# Design review: an antibody Fv against a DUF2846 domain protein

The target, a DUF2846 domain-containing protein from Planctomycetota: MADQDETGVEIKLWFFPLAFFLFACTPRIQIDGKTYKRYWGTHFFDLAPGRHKVTIYFPYIFMPRCGENSVTIELEHDEVVCVSYFMPPWVFAKGFLSVS

The starting Fv: VH: QVQLQQSDAELVKPGASVKISCKASGYTFPFDEFHWAKQKPEQGLEWIGYIFPGNNVTKYNEKFKGKATLTADKSSSTAYMQLNSLTSEDSAVYFCKREDDDHWGQGTTLTVSS VL: DIQMTQSPASLSVSVGETVTITCRASENIGYSLAWYQQKQGKSPQLLVYAISKLEDGVPSRFSGSGSGTQYSLKINSLQSEDFGSYYCQHNSKGTMTFGGGTRLEIK

Here is the predicted structure of the unmutated complex.
């Protein structure tokens, strides 16, 4: 559980279980102009209060920004927002982003 | 650790062409974007474009369309930038950079002199 | 189509002084603002990201701030190794935009 002084985003990256080729891919999370290389799983990022744009994609041999999608989140002081990114087996599709 | 090694400085005459290389050490070469930037003496950095070596998809700054051509050779893990119809305005240091890496190549100095 | 306007273009100062470099964006860019340091003959090095977060290994005498369209990099108690050029940078969907740069010269 985040303490009351933490402000940020928790990002869950996952994909359709039978899409085995995605195990060889490493997603990119872009927040506030910085790109982070993070493997599938859950990651936390400490952010200032305010509006942030989160973009998630992964490079694939035919698509440099496969599954690219973006969401804008609004953070209050001491708030942690959760973003879930789910990649379906269709590599031409955007990943599904949900905010909770 | 991935490192970017650029080709040596070039001194060329106006009207010529030059091809600058950026060799990546590491097996991630075809799965990353390789960006190029120009820095003229006493001026700032300008983004030229990127290439994704996996399928040679490119994106260019409109200012550099027709001037720069980005290519890649997966077998040698090397990205290339060709500059055509050189003028003194092309004299600069050129850098390559992977999209997800905070480190840049060491730079390649191009001098166009008559 | 975001433009980054940086000032001053150059600055000549002594060791121990405090300097402030400014960068103005043509529109609100949120937290997507970074600062790079480039020493003579070297490639750029990331210094500050997300307006105010210091990259690992960067001395605490560096600080970033800003809001709206105005951003600043402050160097307290300038050291001789801080000589070089400084650039603000905005990154959007694989496109990079840089400020014009500030050359910091040590007297």
């Amino acid at each position: 559980m985040a303490d009351q002084d933490e402000t940020g985003v928790e990002i869950k990256l996952w994909f359709f279980p039978l899409a085995f080729f995605l195990f060889a891919c490493t997603p990119r999370i872009q927040i506030d102009g910085k790109t982070y290389k993070r493997y599938w799983g859950t990651h936390f990022f400490d952010l200032a209060p305010g509006r942030h744009k989160v973009t998630i994609y992964f490079p694939y041999i035919f698509m440099p920004r496969c599954g690219e999608n973006s969401v804008t989140i609004e953070l209050e002081h001491d708030e942690v927002v959760c973003v879930s990114y789910f990649m379906p087996p269709w590599v031409f599709a955007k990943g599904f982003l949900s905010v909770s | 650790q991935v490192q970017l090694q650029q080709s040596d400085a070039e001194l060329v005459k106006p009207g010529a062409s030059v091809k600058i290389s950026c060799k990546a050490s590491g097996y991630t070469f075809p799965f990353d974007e390789f960006h190029w930037a120009k820095q003229k003496p006493e001026q700032g950095l300008e983004w030229i474009g990127y290439i994704f070596p996996g399928n040679n998809v490119t994106k260019y700054n409109e200012k550099f369309k027709g001037k720069a051509t980005l290519t890649a050779d997966k077998s040698s893990s090397t990205a290339y930038m060709q500059l055509n119809s050189l003028t003194s305005e092309d004299s600069a240091v050129y850098f390559c950079k992977r999209e997800d890496d905070d480190h840049w190549g060491q730079g390649t100095t191009l001098t166009v002199s008559s | 189509d975001i433009q980054m306007t940086q000032s001053p273009a150059s600055l000549s100062v002594s060791v121990g002084e405090t300097v402030t470099i400014t960068c103005r964006a043509s529109e609100n860019i949120g937290y997507s603002l970074a600062w790079y340091q480039q020493k003579q003959g070297k490639s750029p090095q990331l210094l500050v990201y997300a307006i105010s977060k210091l990259e690992d290994g960067v001395p605490s005498r560096f600080s970033g701030s800003g809001s709206g369209t105005q951003y600043s990099l402050k160097i307290n108690s300038l050291q001789s190794e801080d000589f070089g050029s400084y650039y603000c940078q905005h990154n959007s969907k694989g496109t990079m935009t840089f400020g014009g740069g500030t050359r910091l010269e040590i007297k």

The site combined a polar strand surface (Arg28, Lys34, Thr35, Lys37, Tyr57), a turn at Asp32 and Gly33, and a hydrophobic loop from Pro59 to Pro64, followed by Arg65. Binder residues are marked HC (heavy chain) or LC (light chain) and numbered sequentially along each chain; unmarked residues are the target's. All structures and binding outcomes here were computed, not measured in an assay.

## LC serine 32 to glycine, LC tyrosine 49 to tryptophan

This candidate was a poorer predicted binder than the starting design, the first lead. LC Ser32 had hydrogen-bonded to the Gly33 backbone, and framework residue LC Tyr49 had rested against Lys34. No reliable pose emerged to show which change mattered.

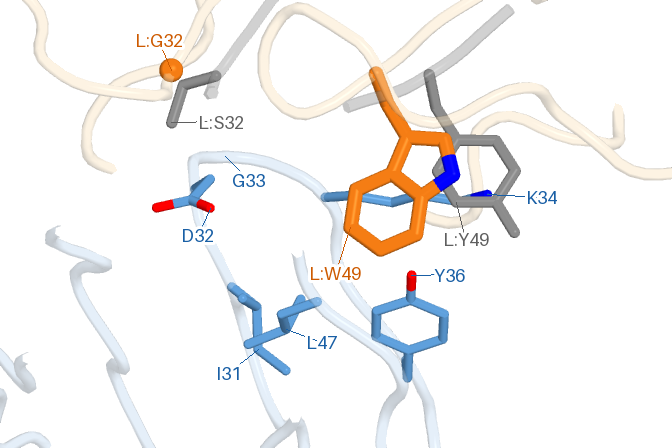
LC Ser32 to glycine and LC Tyr49 to tryptophan near Asp32, Gly33 and Lys34, with old side chains gray, new ones orange and target residues blue. Here and below, any dashes link polar atoms that lie close in one sampled model; the text counts only contacts that most of the models share.

## HC glutamate 99 to threonine

Predicted affinity fell. In CDR-H3, HC Glu99 had hydrogen-bonded to Thr35 and Tyr57. The new complex was uncertain, but short, neutral threonine probably could not bridge those partners.

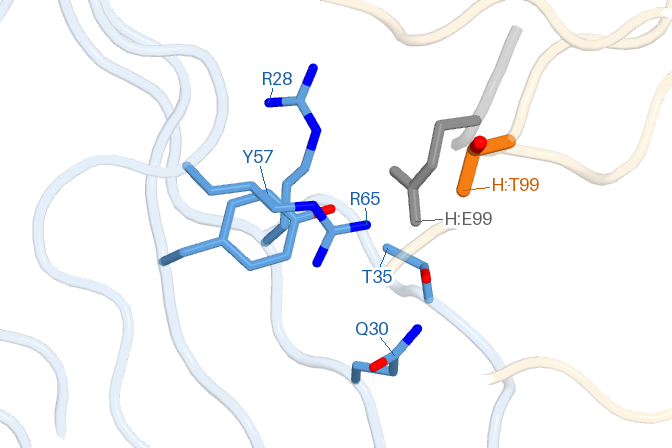
HC Glu99 to threonine near Thr35, Tyr57 and Arg65.

## HC phenylalanine 52 to glutamine, HC glutamate 99 to methionine, LC serine 32 to aspartate

Together these were predicted to weaken binding, and left the pose unresolved. They removed a ring from the hydrophobic loop, took away the HC Glu99 carboxylate and put an acid where it could meet Asp32. Any of these might have hurt.

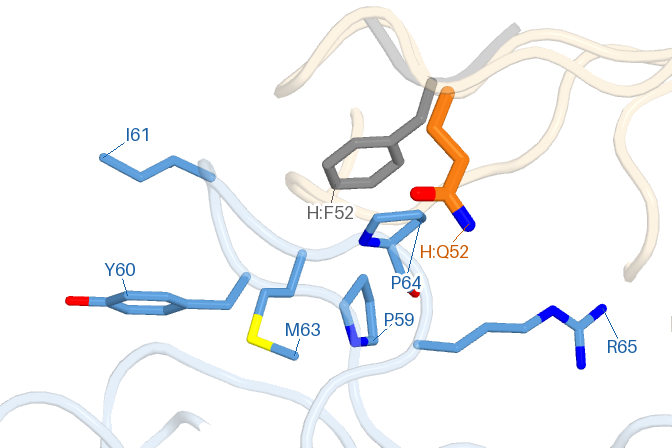
HC Phe52 to glutamine, overlaid on the lead's pose, near Pro59, Tyr60, Met63 and Pro64.

## HC aspartate 100 to serine

Computed binding went down. HC Asp100 had formed a salt bridge with Arg28. No dependable pose was found; serine presumably offered neither the charge nor the bulk to compensate.

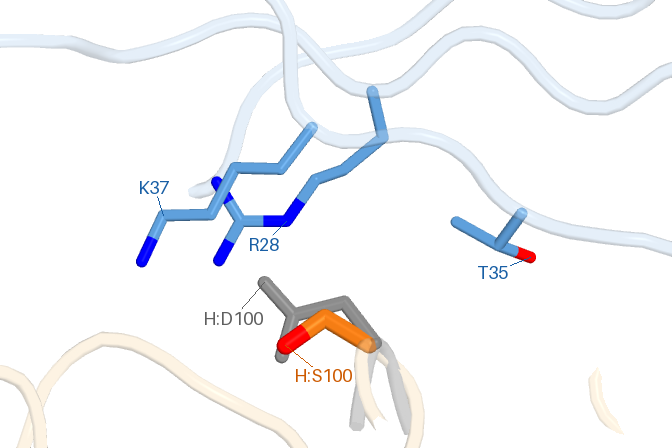
HC Asp100 to serine near Arg28, Thr35 and Lys37.

## HC glycine 54 to tyrosine, HC asparagine 55 to glycine

Predicted affinity rose, and this CDR-H2 pair became the current lead. HC Tyr54 lay against Ile61, which glycine had only grazed, and HC Val57 gained contact with Phe62. Burying more hydrophobic surface apparently outweighed losing both the HC Asn55 hydrogen bond to the Phe62 backbone and the HC Asp100 salt bridge to Arg28.

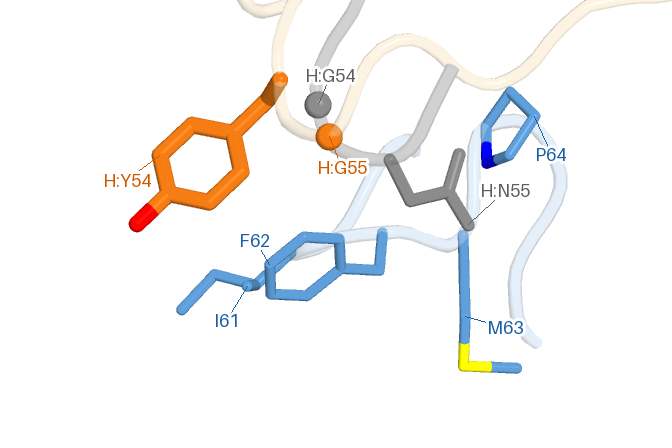
HC Gly54 to tyrosine and HC Asn55 to glycine near Ile61 and Phe62.

## HC tyrosine 50 to leucine, HC glutamate 99 to isoleucine

This candidate was a poorer predicted binder than the current lead. HC Ile99 only brushed Thr35 and could not keep the hydrogen bond to Tyr57, while HC Leu50 lost the tyrosine's faint contacts with Pro64 and Arg65. HC Asp100 regained Arg28 but left Thr35, and HC Val57 left Phe62.

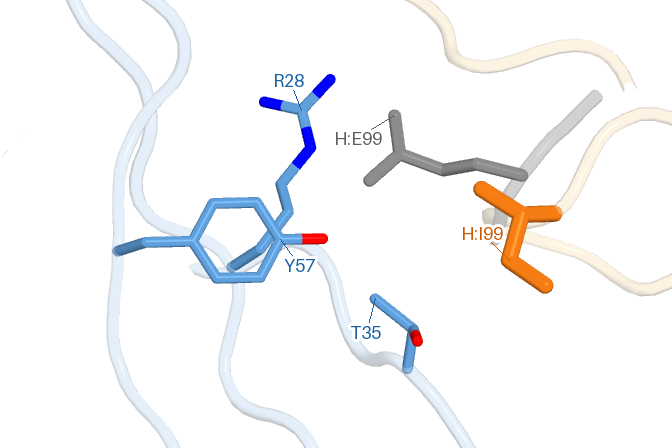
HC Glu99 to isoleucine near Arg28, Thr35 and Tyr57.

## HC phenylalanine 52 to tyrosine

The added hydroxyl was predicted to strengthen binding, and was carried forward. The ring kept Pro59, Met63 and Pro64, traded Tyr60 for Ile61 and Phe62, and the residue now hydrogen-bonded to the Ile61 backbone. Tyrosine seemed to suit a loop offering both greasy side chains and accessible backbone.

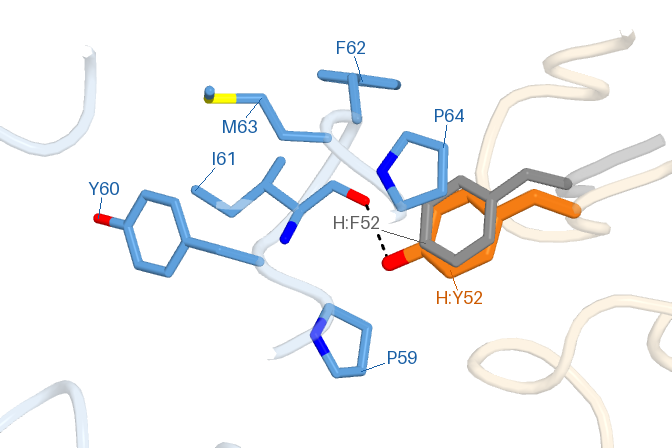
HC Phe52 to tyrosine beside the loop from Pro59 to Pro64.

## HC tyrosine 27 to phenylalanine, HC aspartate 32 to asparagine, LC serine 32 to tyrosine

Computed binding went down. In CDR-H1, HC Asn32 made only hydrogen bonds to Arg28 and Lys37, where aspartate had made salt bridges, a plausible cost. The HC Glu99 bond to Tyr57 and the HC Asp102 bridge to Lys34 also disappeared. LC Tyr32 settled against Asp32, while HC position 27 made no lasting contact either way.

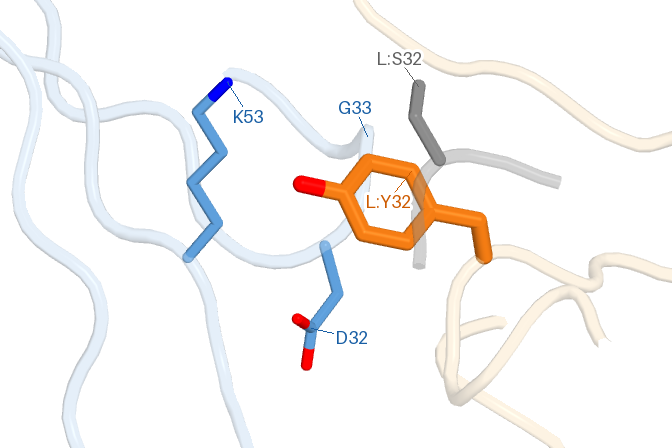
LC Ser32 to tyrosine near Asp32 and Gly33.

## LC tyrosine 31 to phenylalanine, LC tyrosine 49 to arginine, LC glycine 94 to arginine

Predicted affinity fell sharply, with no trustworthy pose. LC Tyr31 had contacted Asp32, while LC Tyr49 and LC Gly94 had neighboured Lys34 and Arg65, respectively. The new arginines may have been repelled by those positive charges.

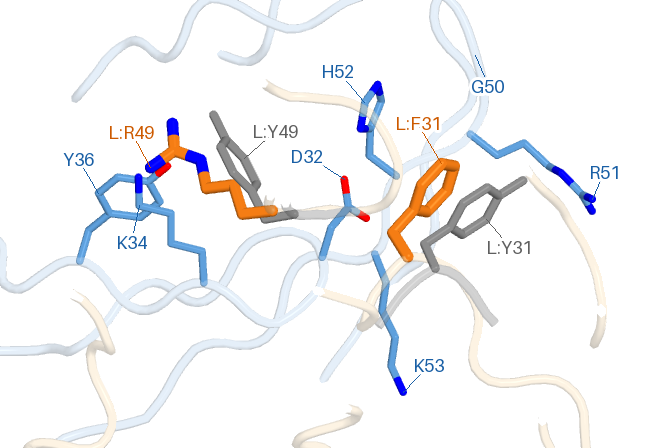
LC Tyr31 to phenylalanine and LC Tyr49 to arginine, overlaid on the lead's pose, near Asp32 and Lys34.

## LC tyrosine 31 to lysine

This candidate was a better predicted binder and became the current lead. In CDR-L1, tyrosine had contacted only Asp32; lysine also reached Arg51 and His52. A positive charge near Asp32 may have helped, although no salt bridge appeared.

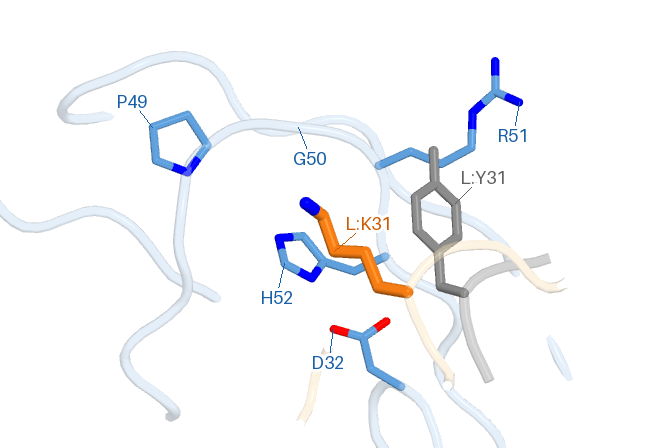
LC Tyr31 to lysine near Asp32, Arg51 and His52.

## HC glycine 55 to tryptophan, LC tyrosine 49 to glutamate, LC asparagine 91 to histidine

These were predicted to weaken binding greatly, and the complex could not be placed with confidence. Tryptophan may have crowded Phe62, glutamate removed the ring against Lys34, and histidine may have broken the LC Asn91 hydrogen bond to the Gly33 backbone.

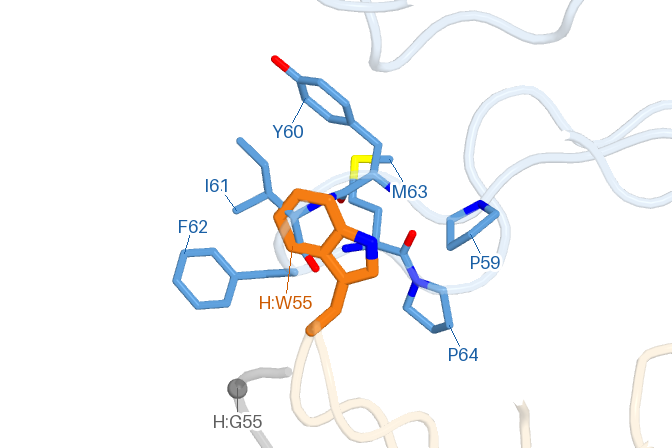
HC Gly55 to tryptophan, overlaid on the lead's pose, near Ile61 and Phe62.

## HC phenylalanine 31 to tyrosine, LC serine 32 to valine

Computed binding held level, and the current lead stayed. HC Tyr31 reproduced the phenylalanine's packing on Pro59 and its backbone hydrogen bond to Arg28. LC Val32 sat more closely against Asp32, and LC Asn91 against Gly33.

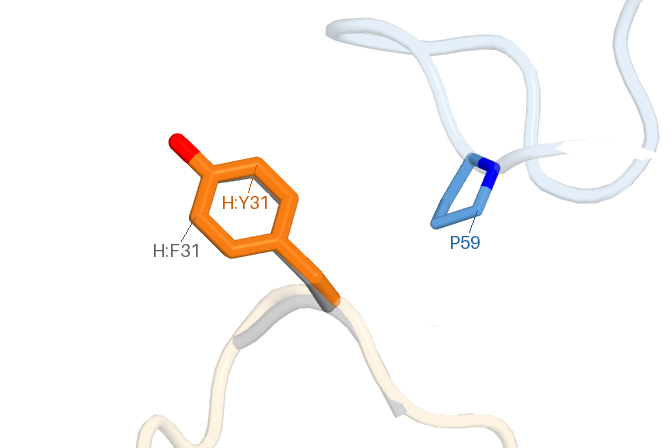
HC Phe31 to tyrosine beside Pro59.

## LC serine 32 to valine

Predicted affinity was essentially unchanged with valine alone, which was not adopted. The same contacts with Asp32 and Gly33 appeared, suggesting that they, and the previous candidate's extra hydroxyl, added little.

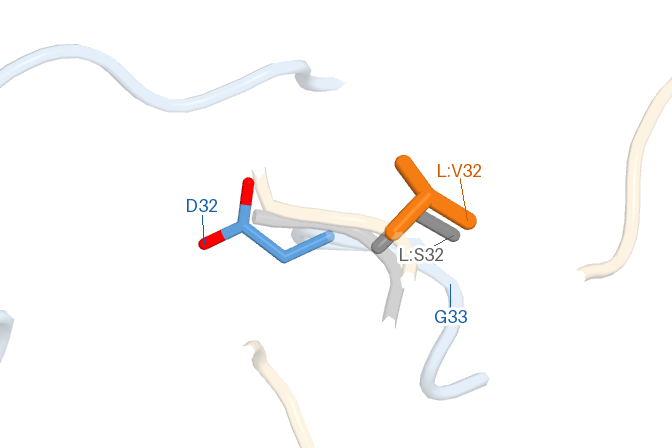
LC Ser32 to valine near Asp32 and Gly33.

## HC tyrosine 54 to leucine, LC lysine 31 to tyrosine

This pair gave a poorer predicted binder. HC Leu54 kept Ile61 but lost Phe62, which the tyrosine had by then also covered. LC Tyr31 touched the same residues as lysine, so any cost there may have come from charge rather than reach.

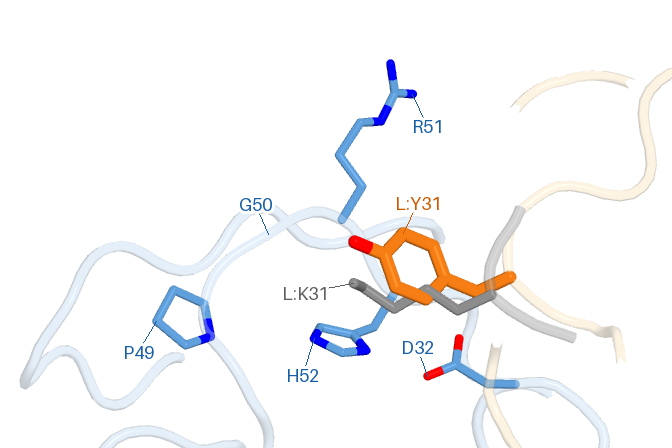
LC Lys31 to tyrosine near Asp32, Arg51 and His52.

## HC arginine 98 to lysine, HC glutamate 99 to methionine, LC tyrosine 49 to lysine

Computed binding dropped steeply, leaving no credible pose. Methionine could replace neither the HC Glu99 hydrogen bond to Tyr57 nor its salt bridge to Arg65. HC Lys98 retained a positive charge at a position near Lys37, and LC Lys49 added one that could have repelled Lys34.

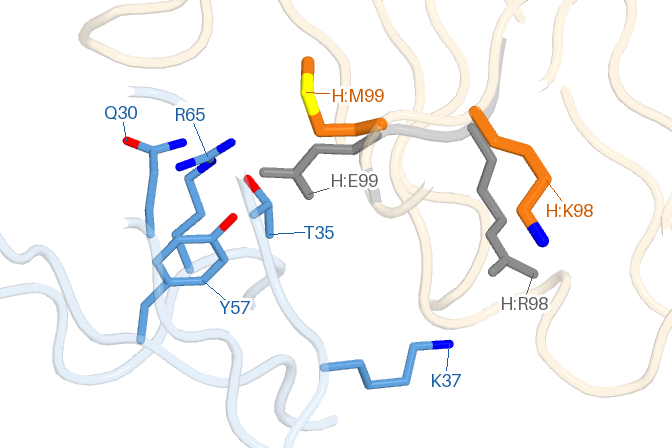
HC Arg98 to lysine and HC Glu99 to methionine, overlaid on the lead's pose, near Lys37, Tyr57 and Arg65.

## LC lysine 31 to arginine

Predicted affinity stayed about the same, so lysine remained. Arginine formed a salt bridge with Asp32 and kept His52, but lost Arg51. Either positive side chain appeared to serve.

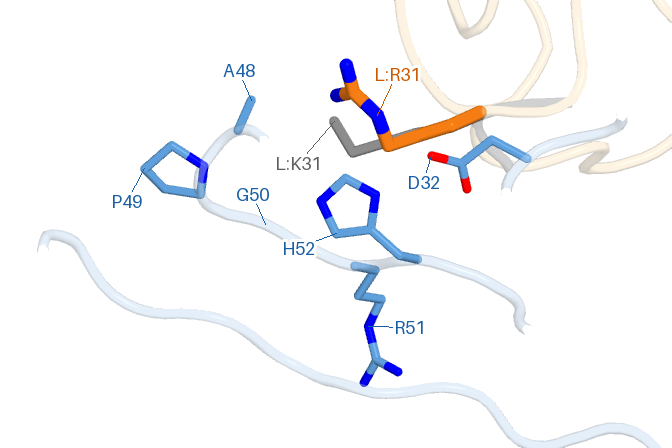
LC Lys31 to arginine near Asp32, Arg51 and His52.

## HC tyrosine 52 to phenylalanine, HC aspartate 102 to glycine

The combination was predicted to weaken binding. HC Phe52 lost the hydrogen bond to Ile61, and HC Gly102 gave up the salt bridge to Lys34. HC Tyr54 exchanged packing on Phe62 for a backbone hydrogen bond. The result agreed with the earlier preference for HC Tyr52 but did not isolate the value of HC Asp102.

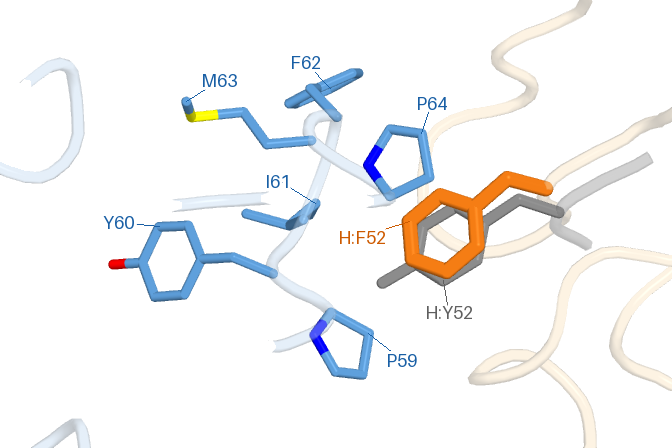
HC Tyr52 to phenylalanine beside the loop from Pro59 to Pro64.

## HC aspartate 100 to tyrosine, LC serine 32 to valine, LC isoleucine 51 to alanine

Predicted affinity rose, and all three changes were kept. HC Asp100 had touched Thr35 and paired with Lys37; tyrosine spread across Arg28, Thr35 and Lys37 and hydrogen-bonded to Lys37. HC Arg98 no longer sat near that lysine, although LC Lys31 lost Asp32 and Arg51. LC Val32 again met Asp32 but had made no difference alone, and LC position 51 had no stable contact. HC Tyr100 was therefore the likeliest contributor, though it was never isolated.

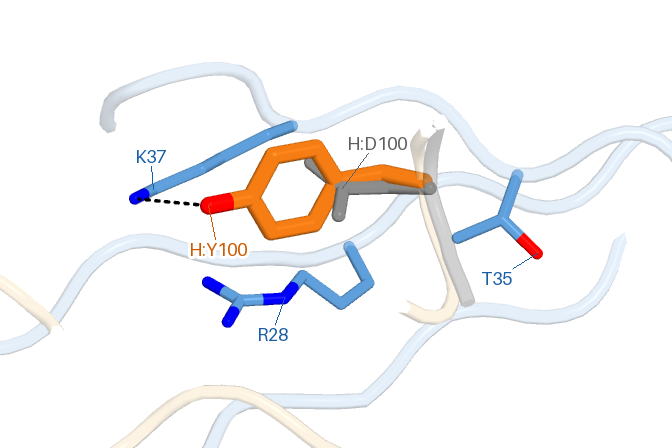
HC Asp100 to tyrosine near Arg28, Thr35 and Lys37.

## The resulting design

That last candidate was the best overall, a far better predicted binder than the start, with a confidently modelled interface. It carried HC Tyr52, Tyr54, Gly55 and Tyr100, and LC Lys31, Val32 and Ala51.

Its sequence: VH: QVQLQQSDAELVKPGASVKISCKASGYTFPFDEFHWAKQKPEQGLEWIGYIYPYGNVTKYNEKFKGKATLTADKSSSTAYMQLNSLTSEDSAVYFCKREYDDHWGQGTTLTVSS VL: DIQMTQSPASLSVSVGETVTITCRASENIGKVLAWYQQKQGKSPQLLVYAASKLEDGVPSRFSGSGSGTQYSLKINSLQSEDFGSYYCQHNSKGTMTFGGGTRLEIK

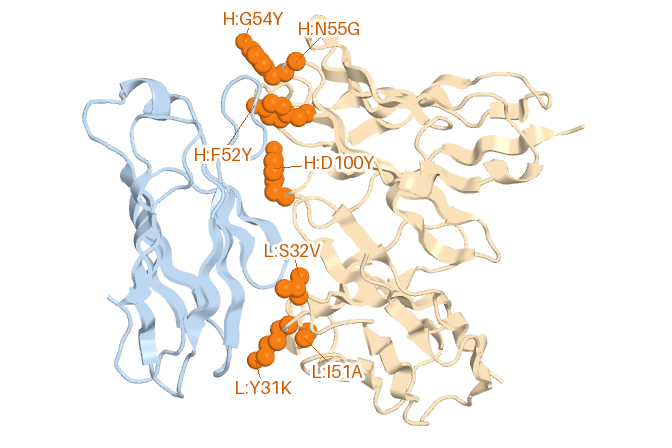
The final complex, with the target pale blue, the binder pale orange and side chains that differ from the start as orange spheres.

## What the predictions favored

On the hydrophobic loop, the predictions favored aromatic CDR-H2 residues: HC Tyr52 for packing and backbone hydrogen bonds, and HC Tyr54 over Ile61 and Phe62, with glycine beside it at HC 55.

The target's positive charges were met by acids: HC Asp32 at Arg28 and Lys37, HC Glu33 at Arg65, HC Asp102 at Lys34, and HC Glu99 at Arg28 and Arg65, with a hydrogen bond to Tyr57. HC position 100 accepted a tyrosine across the strand surface but fared poorly as serine. In the light chain, lysine or arginine was preferred at LC 31, while LC 32 tolerated serine or valine.

The changes to avoid were replacing HC Glu99, replacing LC Tyr49 and adding positive charge opposite Lys34 or Arg65. Every such candidate was a poorer predicted binder, although only HC Glu99 was changed on its own.